# Substitutions in a minibinder against shikimate kinase

Shikimate kinase target sequence: MKNIVLIGMPATGKSTVGVILAKLLGYNFIDTDILLALEQKKTLSQIISANGYDKFIESEGKIGESLKCEKTVIATGGSMIFSENAIRRLSENGIVIWLDTPVEELERRMVGTLLDRGVAAPSQLTLHEIFEIREPLYKKYAQLRILCTGTSELVATRLREMLINEKLI

Starting 77-residue minibinder: SENETLEEKFDIGDNEMIYDMYEIFHEDDEEKREEGIKKIIKENTKKDIEKLIEIAEAHKEYPEAKKFLEELKELLQ

Here is the predicted structure of the unmutated complex.
């Protein structure tokens, strides 16, 4: 039983879409950002502030590489795509889906600084600039893409129908 | 419905309430924990809080998530 691996920009709603999708499928749910915070006993912003971006991304990747689950919806941290070993392992055991929310919508959702939100990116970058850097990697790693418009419930329902129609579940 | 707003068509991002939960995970002061949980309840819809409960339930093997769930459910009574 393959996993469902969600990638996408910060503020896309990977965790809320993911937990709803898991319920619809009868799958387990894991959020790699939660696992990282629990294992290091720190918030994501504390981890970035203490260790820097490179070490944060390395720690996030180690979580992704270590997962030994099946039949699970996995919401990945926004910078998981920078960890080649992690994303390869996740792809071997799961279907990678890009949750693609328009950047203008992400800008409306994002309140506070990138660091306050635990986003591993230089604080002077805009979400649009972050997307320009990350979009090629989303395209590279994703097997499926869904345009995220509407509520988390609607997106999760459309994801389930897409997976059924593609005969992936 | 004709009365739907744009806010109803686009979820508020989940990062804010999930981030608030992370802060509570690592807060040892019981009064500050209670204040943090009351903030989550005040600032989020029941539907969004239900999603947060499901997210935390998925991680309840960790004591921090389990304690958070017990406290949240008690304050929701």
């Amino acid at each position: 039983m393959k996993n469902i691996v969600l990638i996408g920009m910060p503020a896309t709603g990977k965790s809320t879409v993911g937990v709803i999708l898991a319920k619809l499928l009868g799958y387990n749910f894991i959020d790699t950002d939660i696992l990282l915070a629990l294992e290091q006993k720190k918030t994501l912003s504390q981890i970035i502030s203490a260790n820097g971006y490179d070490k944060f991304i390395e720690s996030e990747g180690k979580i992704g590489e270590s997962l030994k689950c099946e039949k699970t919806v996995i919401a990945t941290g926004g910078s998981m795509i920078f960890s080649e070993n992690a994303i390869r392992r996740l792809s071997e055991n799961g279907i990678v889906i890009w949750l693609d929310t328009p950047v203008e919508e992400l800008e409306r959702r994002m309140v506070g600084t990138l660091l306050d939100r635990g986003v591993a990116a230089p604080s002077q970058l805009t979400l649009h600039e972050i997307f320009e850097i990350r979009e090629p990697l989303y395209k590279k790693y994703a097997q499926l893409r869904i345009l995220c418009t509407g509520t988390s419930e609607l997106v999760a329902t459309r994801l389930r129908e897409m997976l059924i129609n593609e005969k992936l579940i | 419905s004709e009365n739907e707003t744009l806010e109803e068509k686009f979820d508020i991002g989940d990062n804010e309430m999930i981030y608030d939960m992370y802060e509570i995970f690592h807060e040892d002061d019981e009064e500050k924990r209670e204040e943090g949980i009351k903030k989550i309840i005040k600032e989020n819809t029941k539907k969004d809080i239900e999603k947060l409960i499901e997210i935390a339930e998925a991680h309840k093997e960790y004591p921090e998530a389990k304690k958070f769930l017990e406290e949240l459910k008690e304050l929701l009574q």

The site centred on target residues F29 to L44, where I34 and L38 offered hydrophobic surface to binder helix 2. Binder helix 4 lay against target V19, I20 and F29 and formed salt bridges with target K23 and E153. All structures and binding outcomes here are predictions, with no measurements behind them. Each candidate was compared with the incumbent, the best design up to that point.

## 1. F25G

Binder F25, in helix 2, rested against target L38. In the F25G variant, predicted recognition of the target was far poorer. The binder could not be placed reliably. Glycine probably both removed hydrophobic contact and loosened the helix.

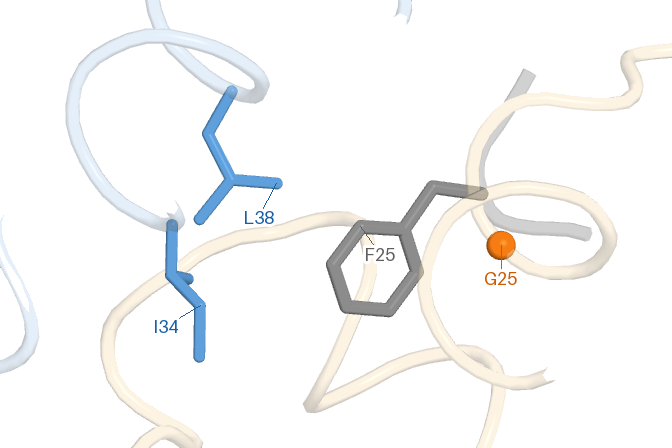
F25G overlaid on the earlier pose, with the old side chain gray, the new residue orange and target I34 and L38 blue. Only one of the repeated predictions is pictured each time, with dashes for its possible hydrogen bonds; some don't hold up in repeat predictions, and the text doesn't count them.

## 2. D14T

Binder D14, in the loop before helix 2, touched target G13 and T16 and hydrogen-bonded to the backbone of target S15. Modelling D14T suggested poorer binding. The pose shifted, and threonine kept only the T16 contact. A carboxylate may have suited the target backbone here better than a neutral, branched side chain.

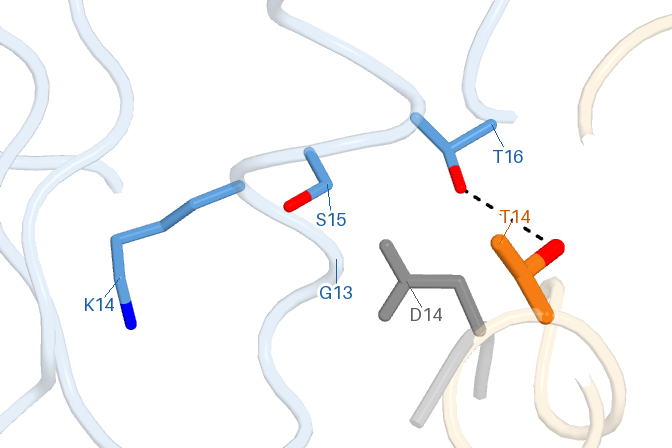
D14T beside target G13, K14, S15 and T16.

## 3. F10S and F25I

Binder F10, in helix 1, touched target E105, while binder F25 met target L38. The predicted binding comparison between F10S with F25I and the incumbent was a tie. Serine made no lasting contact, but isoleucine still reached L38, suggesting that an aliphatic group could replace the ring. Elsewhere, binder Y22 gained target A37 and binder E64 lost L38.

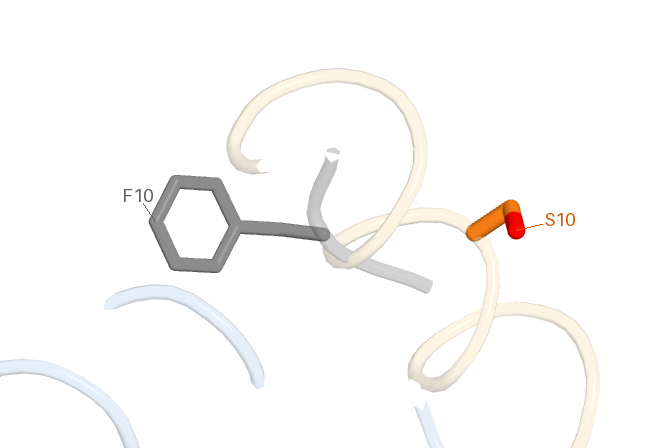
F10S, with the old binder overlaid on the new pose and no target residue close enough to draw.

## 4. I18V

Binder I18, in helix 2, only grazed target S15. The computed affinity of the I18V variant came out far behind that of the incumbent. No reliable binding arrangement emerged. The marginal original contact did not explain so large a loss.

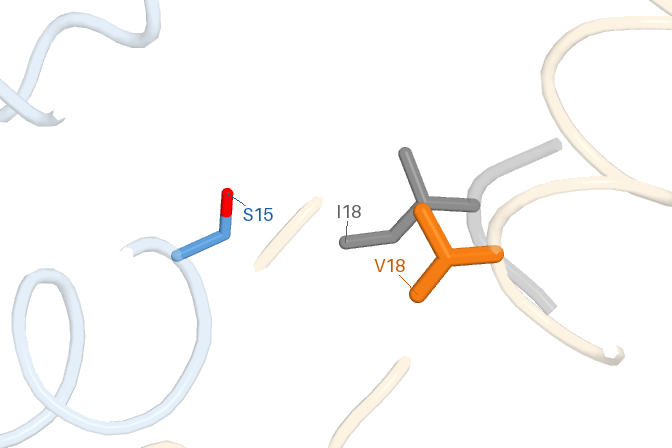
I18V overlaid on the earlier pose, near target S15.

## 5. H26F

Binder H26, in helix 2, touched target K41 and K42 and hydrogen-bonded to the target backbone at A37 and K42. With H26F, predicted affinity improved greatly, and this candidate became the incumbent. Phenylalanine lay against target A37, L38, K41, K42 and T43. Broader nonpolar packing, plausibly including the lysines' hydrocarbon stems, appeared to outweigh the lost hydrogen bonds.

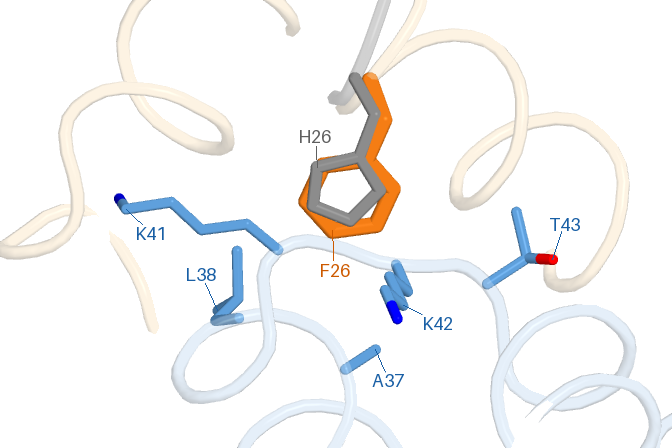
H26F among target A37, L38, K41, K42 and T43.

## 6. I12F

Binder I12, in helix 1, had no persistent target partner. I12F brought essentially no change in modelled binding, and the H26F design remained the incumbent. The ring reached target R108 and R109, but contact with these flexible, charged side chains may have buried too little surface to matter.

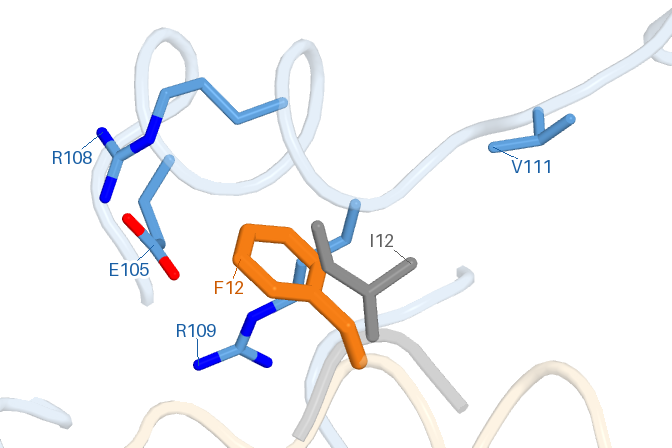
I12F near target E105, R108, R109 and V111.

## 7. Y22L

In the incumbent, binder Y22 of helix 2 touched target I34 and L44 and hydrogen-bonded to the I34 backbone. In the Y22L variant, predicted recognition was far better, and the substitution was carried forward with H26F.

Leucine met target I34 and A37 in a shifted pose. Binder I18 also reached I34, while binder N15 left target A11 and binder K47 lost its salt bridge to target E153. The smaller, nonpolar side chain probably let helix 2 settle more favorably around I34.

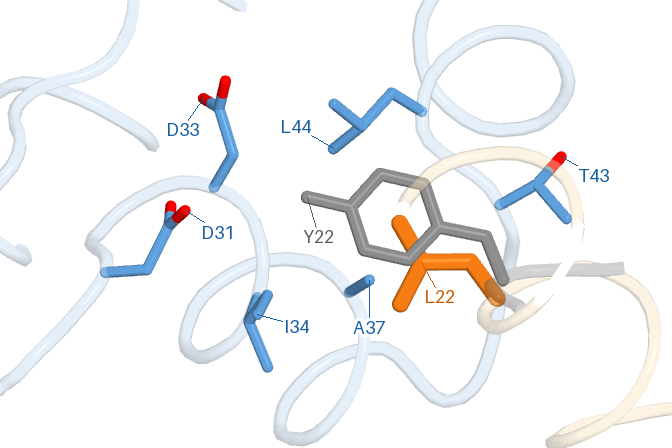
Y22L near target D33, I34, A37 and L44.

## 8. K51N

Binder K51, in helix 4, lay against target T16 and I20 and formed a salt bridge with target E153. Modelling K51N suggested unchanged binding, and it was not kept. Asparagine preserved the packing without the salt bridge, implying that this charge pair contributed little.

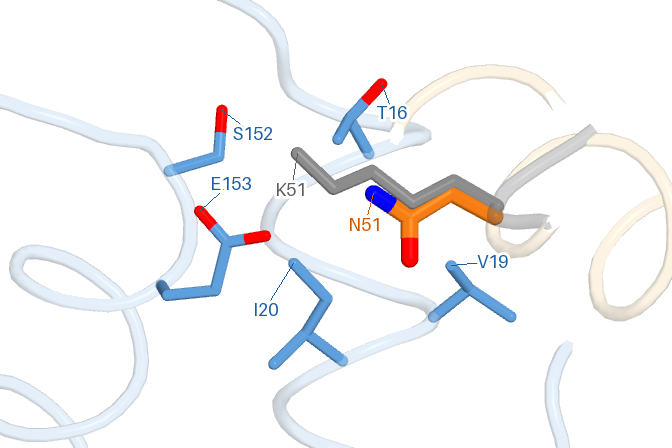
K51N beside target T16, I20 and E153.

## 9. F10L

Binder F10 no longer had a stable target contact in the incumbent. In predicted binding, F10L and the incumbent tied, so the incumbent stood. Leucine reached target P10, M110 and L114, and binder K47 regained its salt bridge with target E153. Although leucine matched this hydrophobic patch chemically, the added contacts brought no evident benefit.

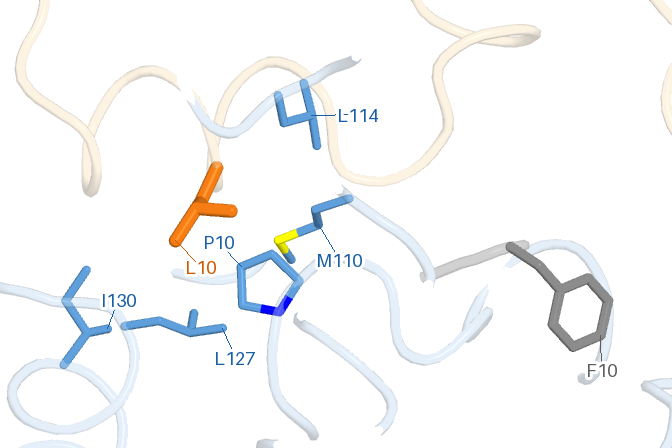
F10L near target P10, M110 and L114, with the old binder overlaid on the new pose.

## 10. D11N

Binder D11, in helix 1, lacked a consistent partner in the incumbent. The expected affinity of the D11N variant came out even, and it was not adopted. Asparagine hydrogen-bonded to the backbone of target G78 and S79, perhaps merely replacing bonds to water.

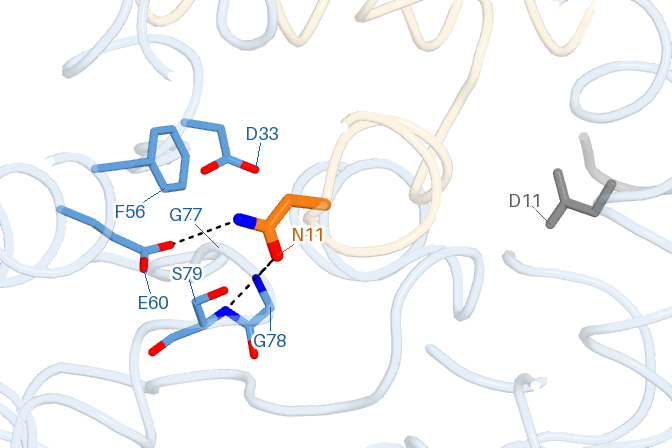
D11N near target G77, G78 and S79, with the old binder overlaid on the new pose.

## 11. E2S

Binder E2, in the N-terminal loop, made no sustained contact with the target. E2S retained the incumbent's predicted affinity without displacing it. Serine found no partner either, consistent with a position outside the interface.

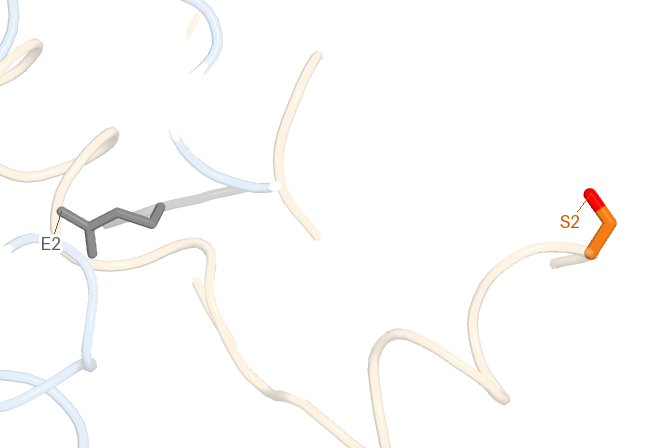
E2S, with the old binder overlaid on the new pose and no target residue within drawing range.

## 12. F10L and K51N

Binder F10 was not stably engaged, while binder K51 met target T16, I20 and E153. Together, F10L and K51N represented no appreciable change from the incumbent in computed binding, and the pair was not kept.

Leucine again touched target P10, M110 and L114, and asparagine kept the packing but lost the salt bridge. Binder E4 gained a hydrogen bond to target S45, and binder L6 and E7 reached target V119 and R134, respectively. The wider footprint did not explain the tie, though each substitution had also tied alone.

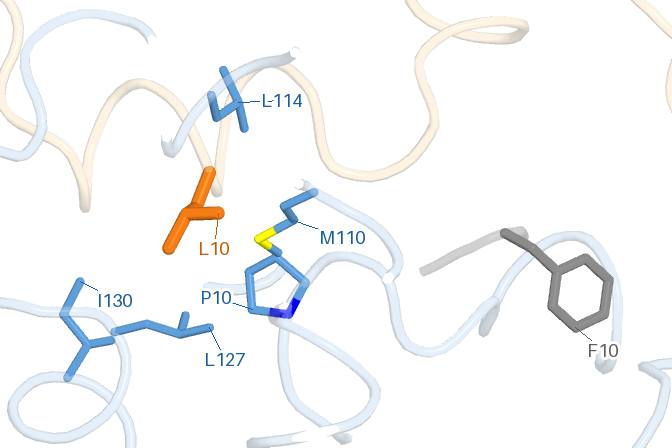
F10L beside target P10, M110 and L114, with the old binder overlaid on the new pose.

## 13. F26E

Binder F26 covered target A37, L38, K41, K42 and T43. In the F26E variant, predicted recognition was poorer, so phenylalanine stayed. Glutamate touched only the lysines and formed no salt bridge with them. Despite its positive charges, this patch seemed to reward nonpolar coverage over an opposing charge.

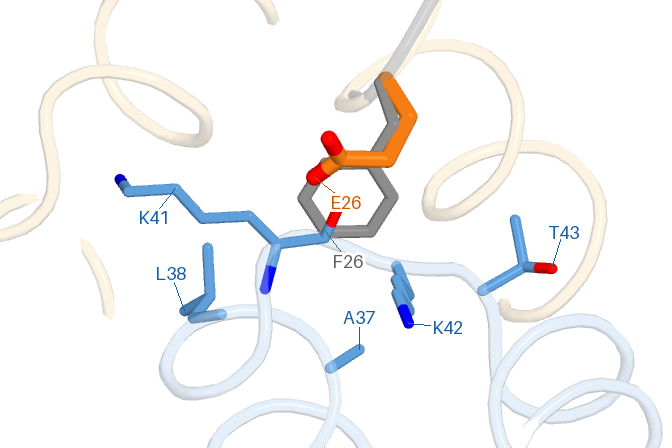
F26E among target A37, L38, K41, K42 and T43.

## 14. Y19P

Binder Y19, in helix 2, leaned on target L44. Calculations for Y19P suggested unchanged binding, and tyrosine was retained. Proline had no lasting target contact, so the L44 interaction appeared dispensable. Its position near the start of the helix may have limited the disruption that proline usually causes.

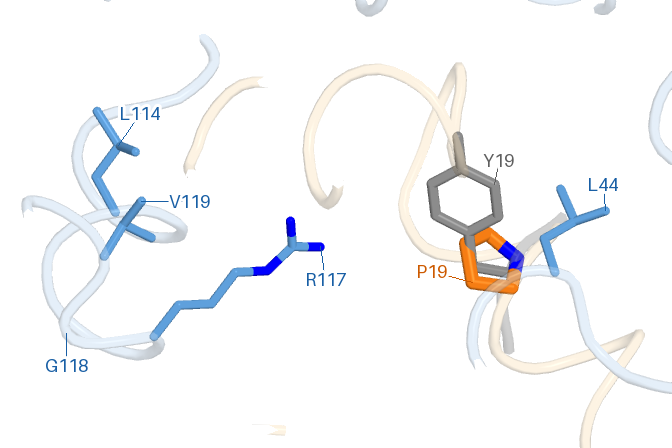
Y19P near target L44, L114, R117 and V119.

## 15. E16M

Binder E16, in helix 2, lay against target R117 and formed a salt bridge with it. Modelled binding gave neither E16M nor the incumbent an advantage, and glutamate stayed. Methionine touched target T113 and R117, so added packing may have offset the lost charge pair.

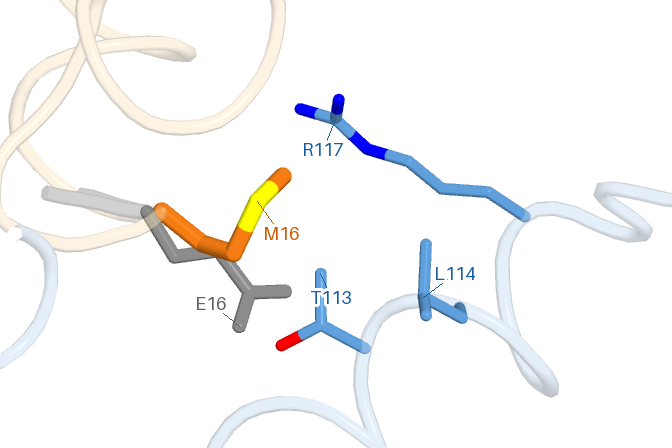
E16M beside target T113, L114 and R117.

## 16. K9Y and E16L

Binder K9, in helix 1, had no regular partner, while binder E16 paired with target R117. The predicted affinity of the variant carrying K9Y and E16L came out even with the incumbent, which remained in place. Tyrosine reached target L114, V119 and P122, and leucine met target T113 and R117. The salt bridge again looked replaceable, although the two effects could not be separated.

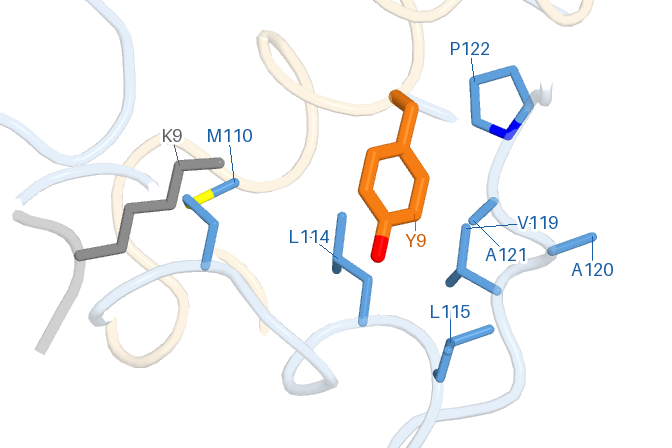
K9Y near target L114, V119 and P122, with the old binder overlaid on the new pose.

## 17. S1N

Binder S1, at the N-terminus, did not stably engage the target. With S1N, computed affinity was retained, and the incumbent stood. Asparagine was equally unengaged, which probably explained the tolerance.

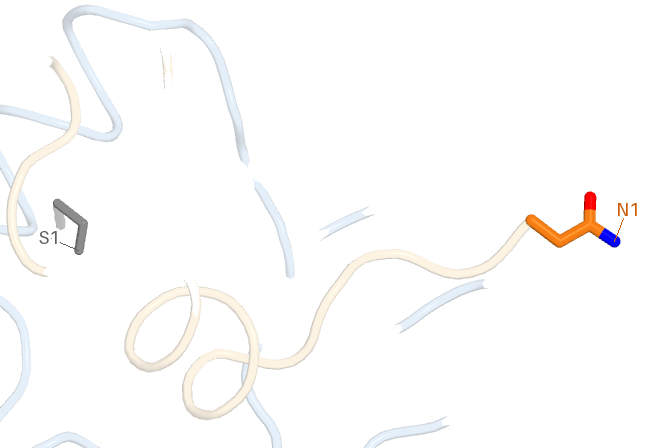
S1N, with the old binder overlaid on the new pose and no target residue near enough to show.

## 18. E4F and F10L

Neither binder E4, in the N-terminal loop, nor binder F10 held a persistent target contact. Together, E4F and F10L gave an improvement in predicted binding, and this candidate became the incumbent.

Phenylalanine lay against target S45 and I48, while leucine sat among target P10, M110, L115, L127 and I130. Binder E7, K9 and D11 gained contact with target R134, L115 and G78, respectively. F10L alone had tied, so the gain appeared to require E4F, which was never tested by itself. The two hydrophobic residues may have jointly anchored helix 1.

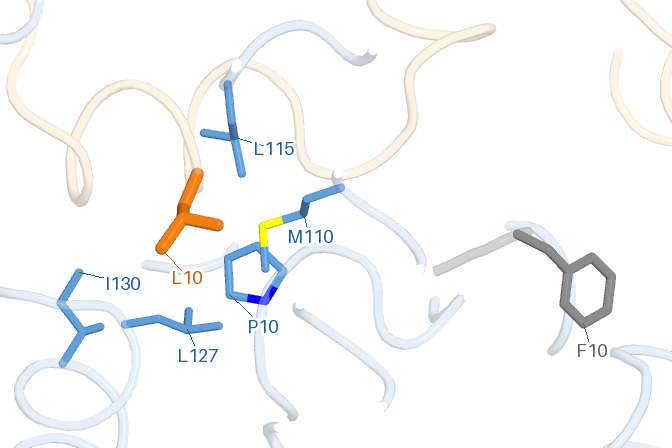
F10L among target P10, M110, L115, L127 and I130, with the old binder overlaid on the new pose.

## The highest-ranked design

Candidate 18 ranked best overall, carrying E4F, F10L, Y22L and F26 in place of H26. It was predicted to bind far better than the starting design, and its interface was modelled with confidence.

Final sequence: SENFTLEEKLDIGDNEMIYDMLEIFFEDDEEKREEGIKKIIKENTKKDIEKLIEIAEAHKEYPEAKKFLEELKELLQ

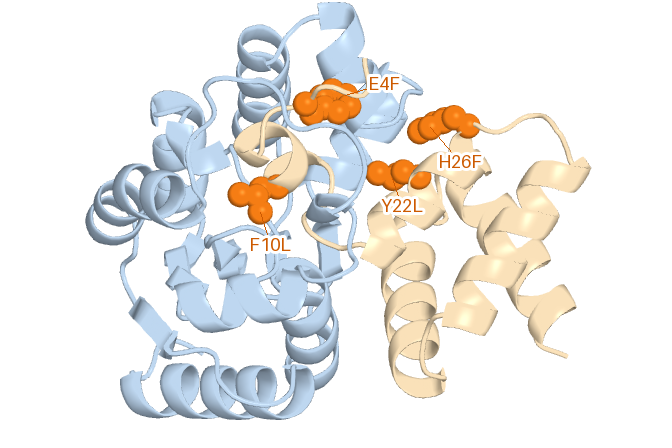
The whole final complex, with the target pale blue, the binder pale orange and the side chains changed by E4F, F10L, Y22L and H26F as orange spheres.

## What the predictions favored

The predictions chiefly favored a hydrophobic face on binder helix 2, fitted to target I34, A37 and L38. On the binder, this meant leucine rather than tyrosine at 22, phenylalanine at 26, a substantial nonpolar residue such as phenylalanine or isoleucine at 25, and isoleucine at 18. Aspartate was preferred to threonine at 14, and in the final model it formed a salt bridge with target K14. Binder F4 and L10 together extended the interface to target I48 and the hydrophobic patch around target M110.

Binder I55, A58 and H59 met target F29 in both the starting and final models, but were not varied. Binder positions 1, 2, 9, 11, 12, 16, 19 and 51 tolerated the substitutions tried in earlier incumbents, including those that removed salt bridges at 16 and 51. Extra contacts alone often brought no predicted gain.

The binder changes to avoid were glycine at 25 and valine at 18, which carried the largest predicted penalties, followed by threonine at 14 and glutamate at 26. Around target I34 to T43, the predictions favored well-fitted nonpolar side chains, even at the cost of hydrogen bonds.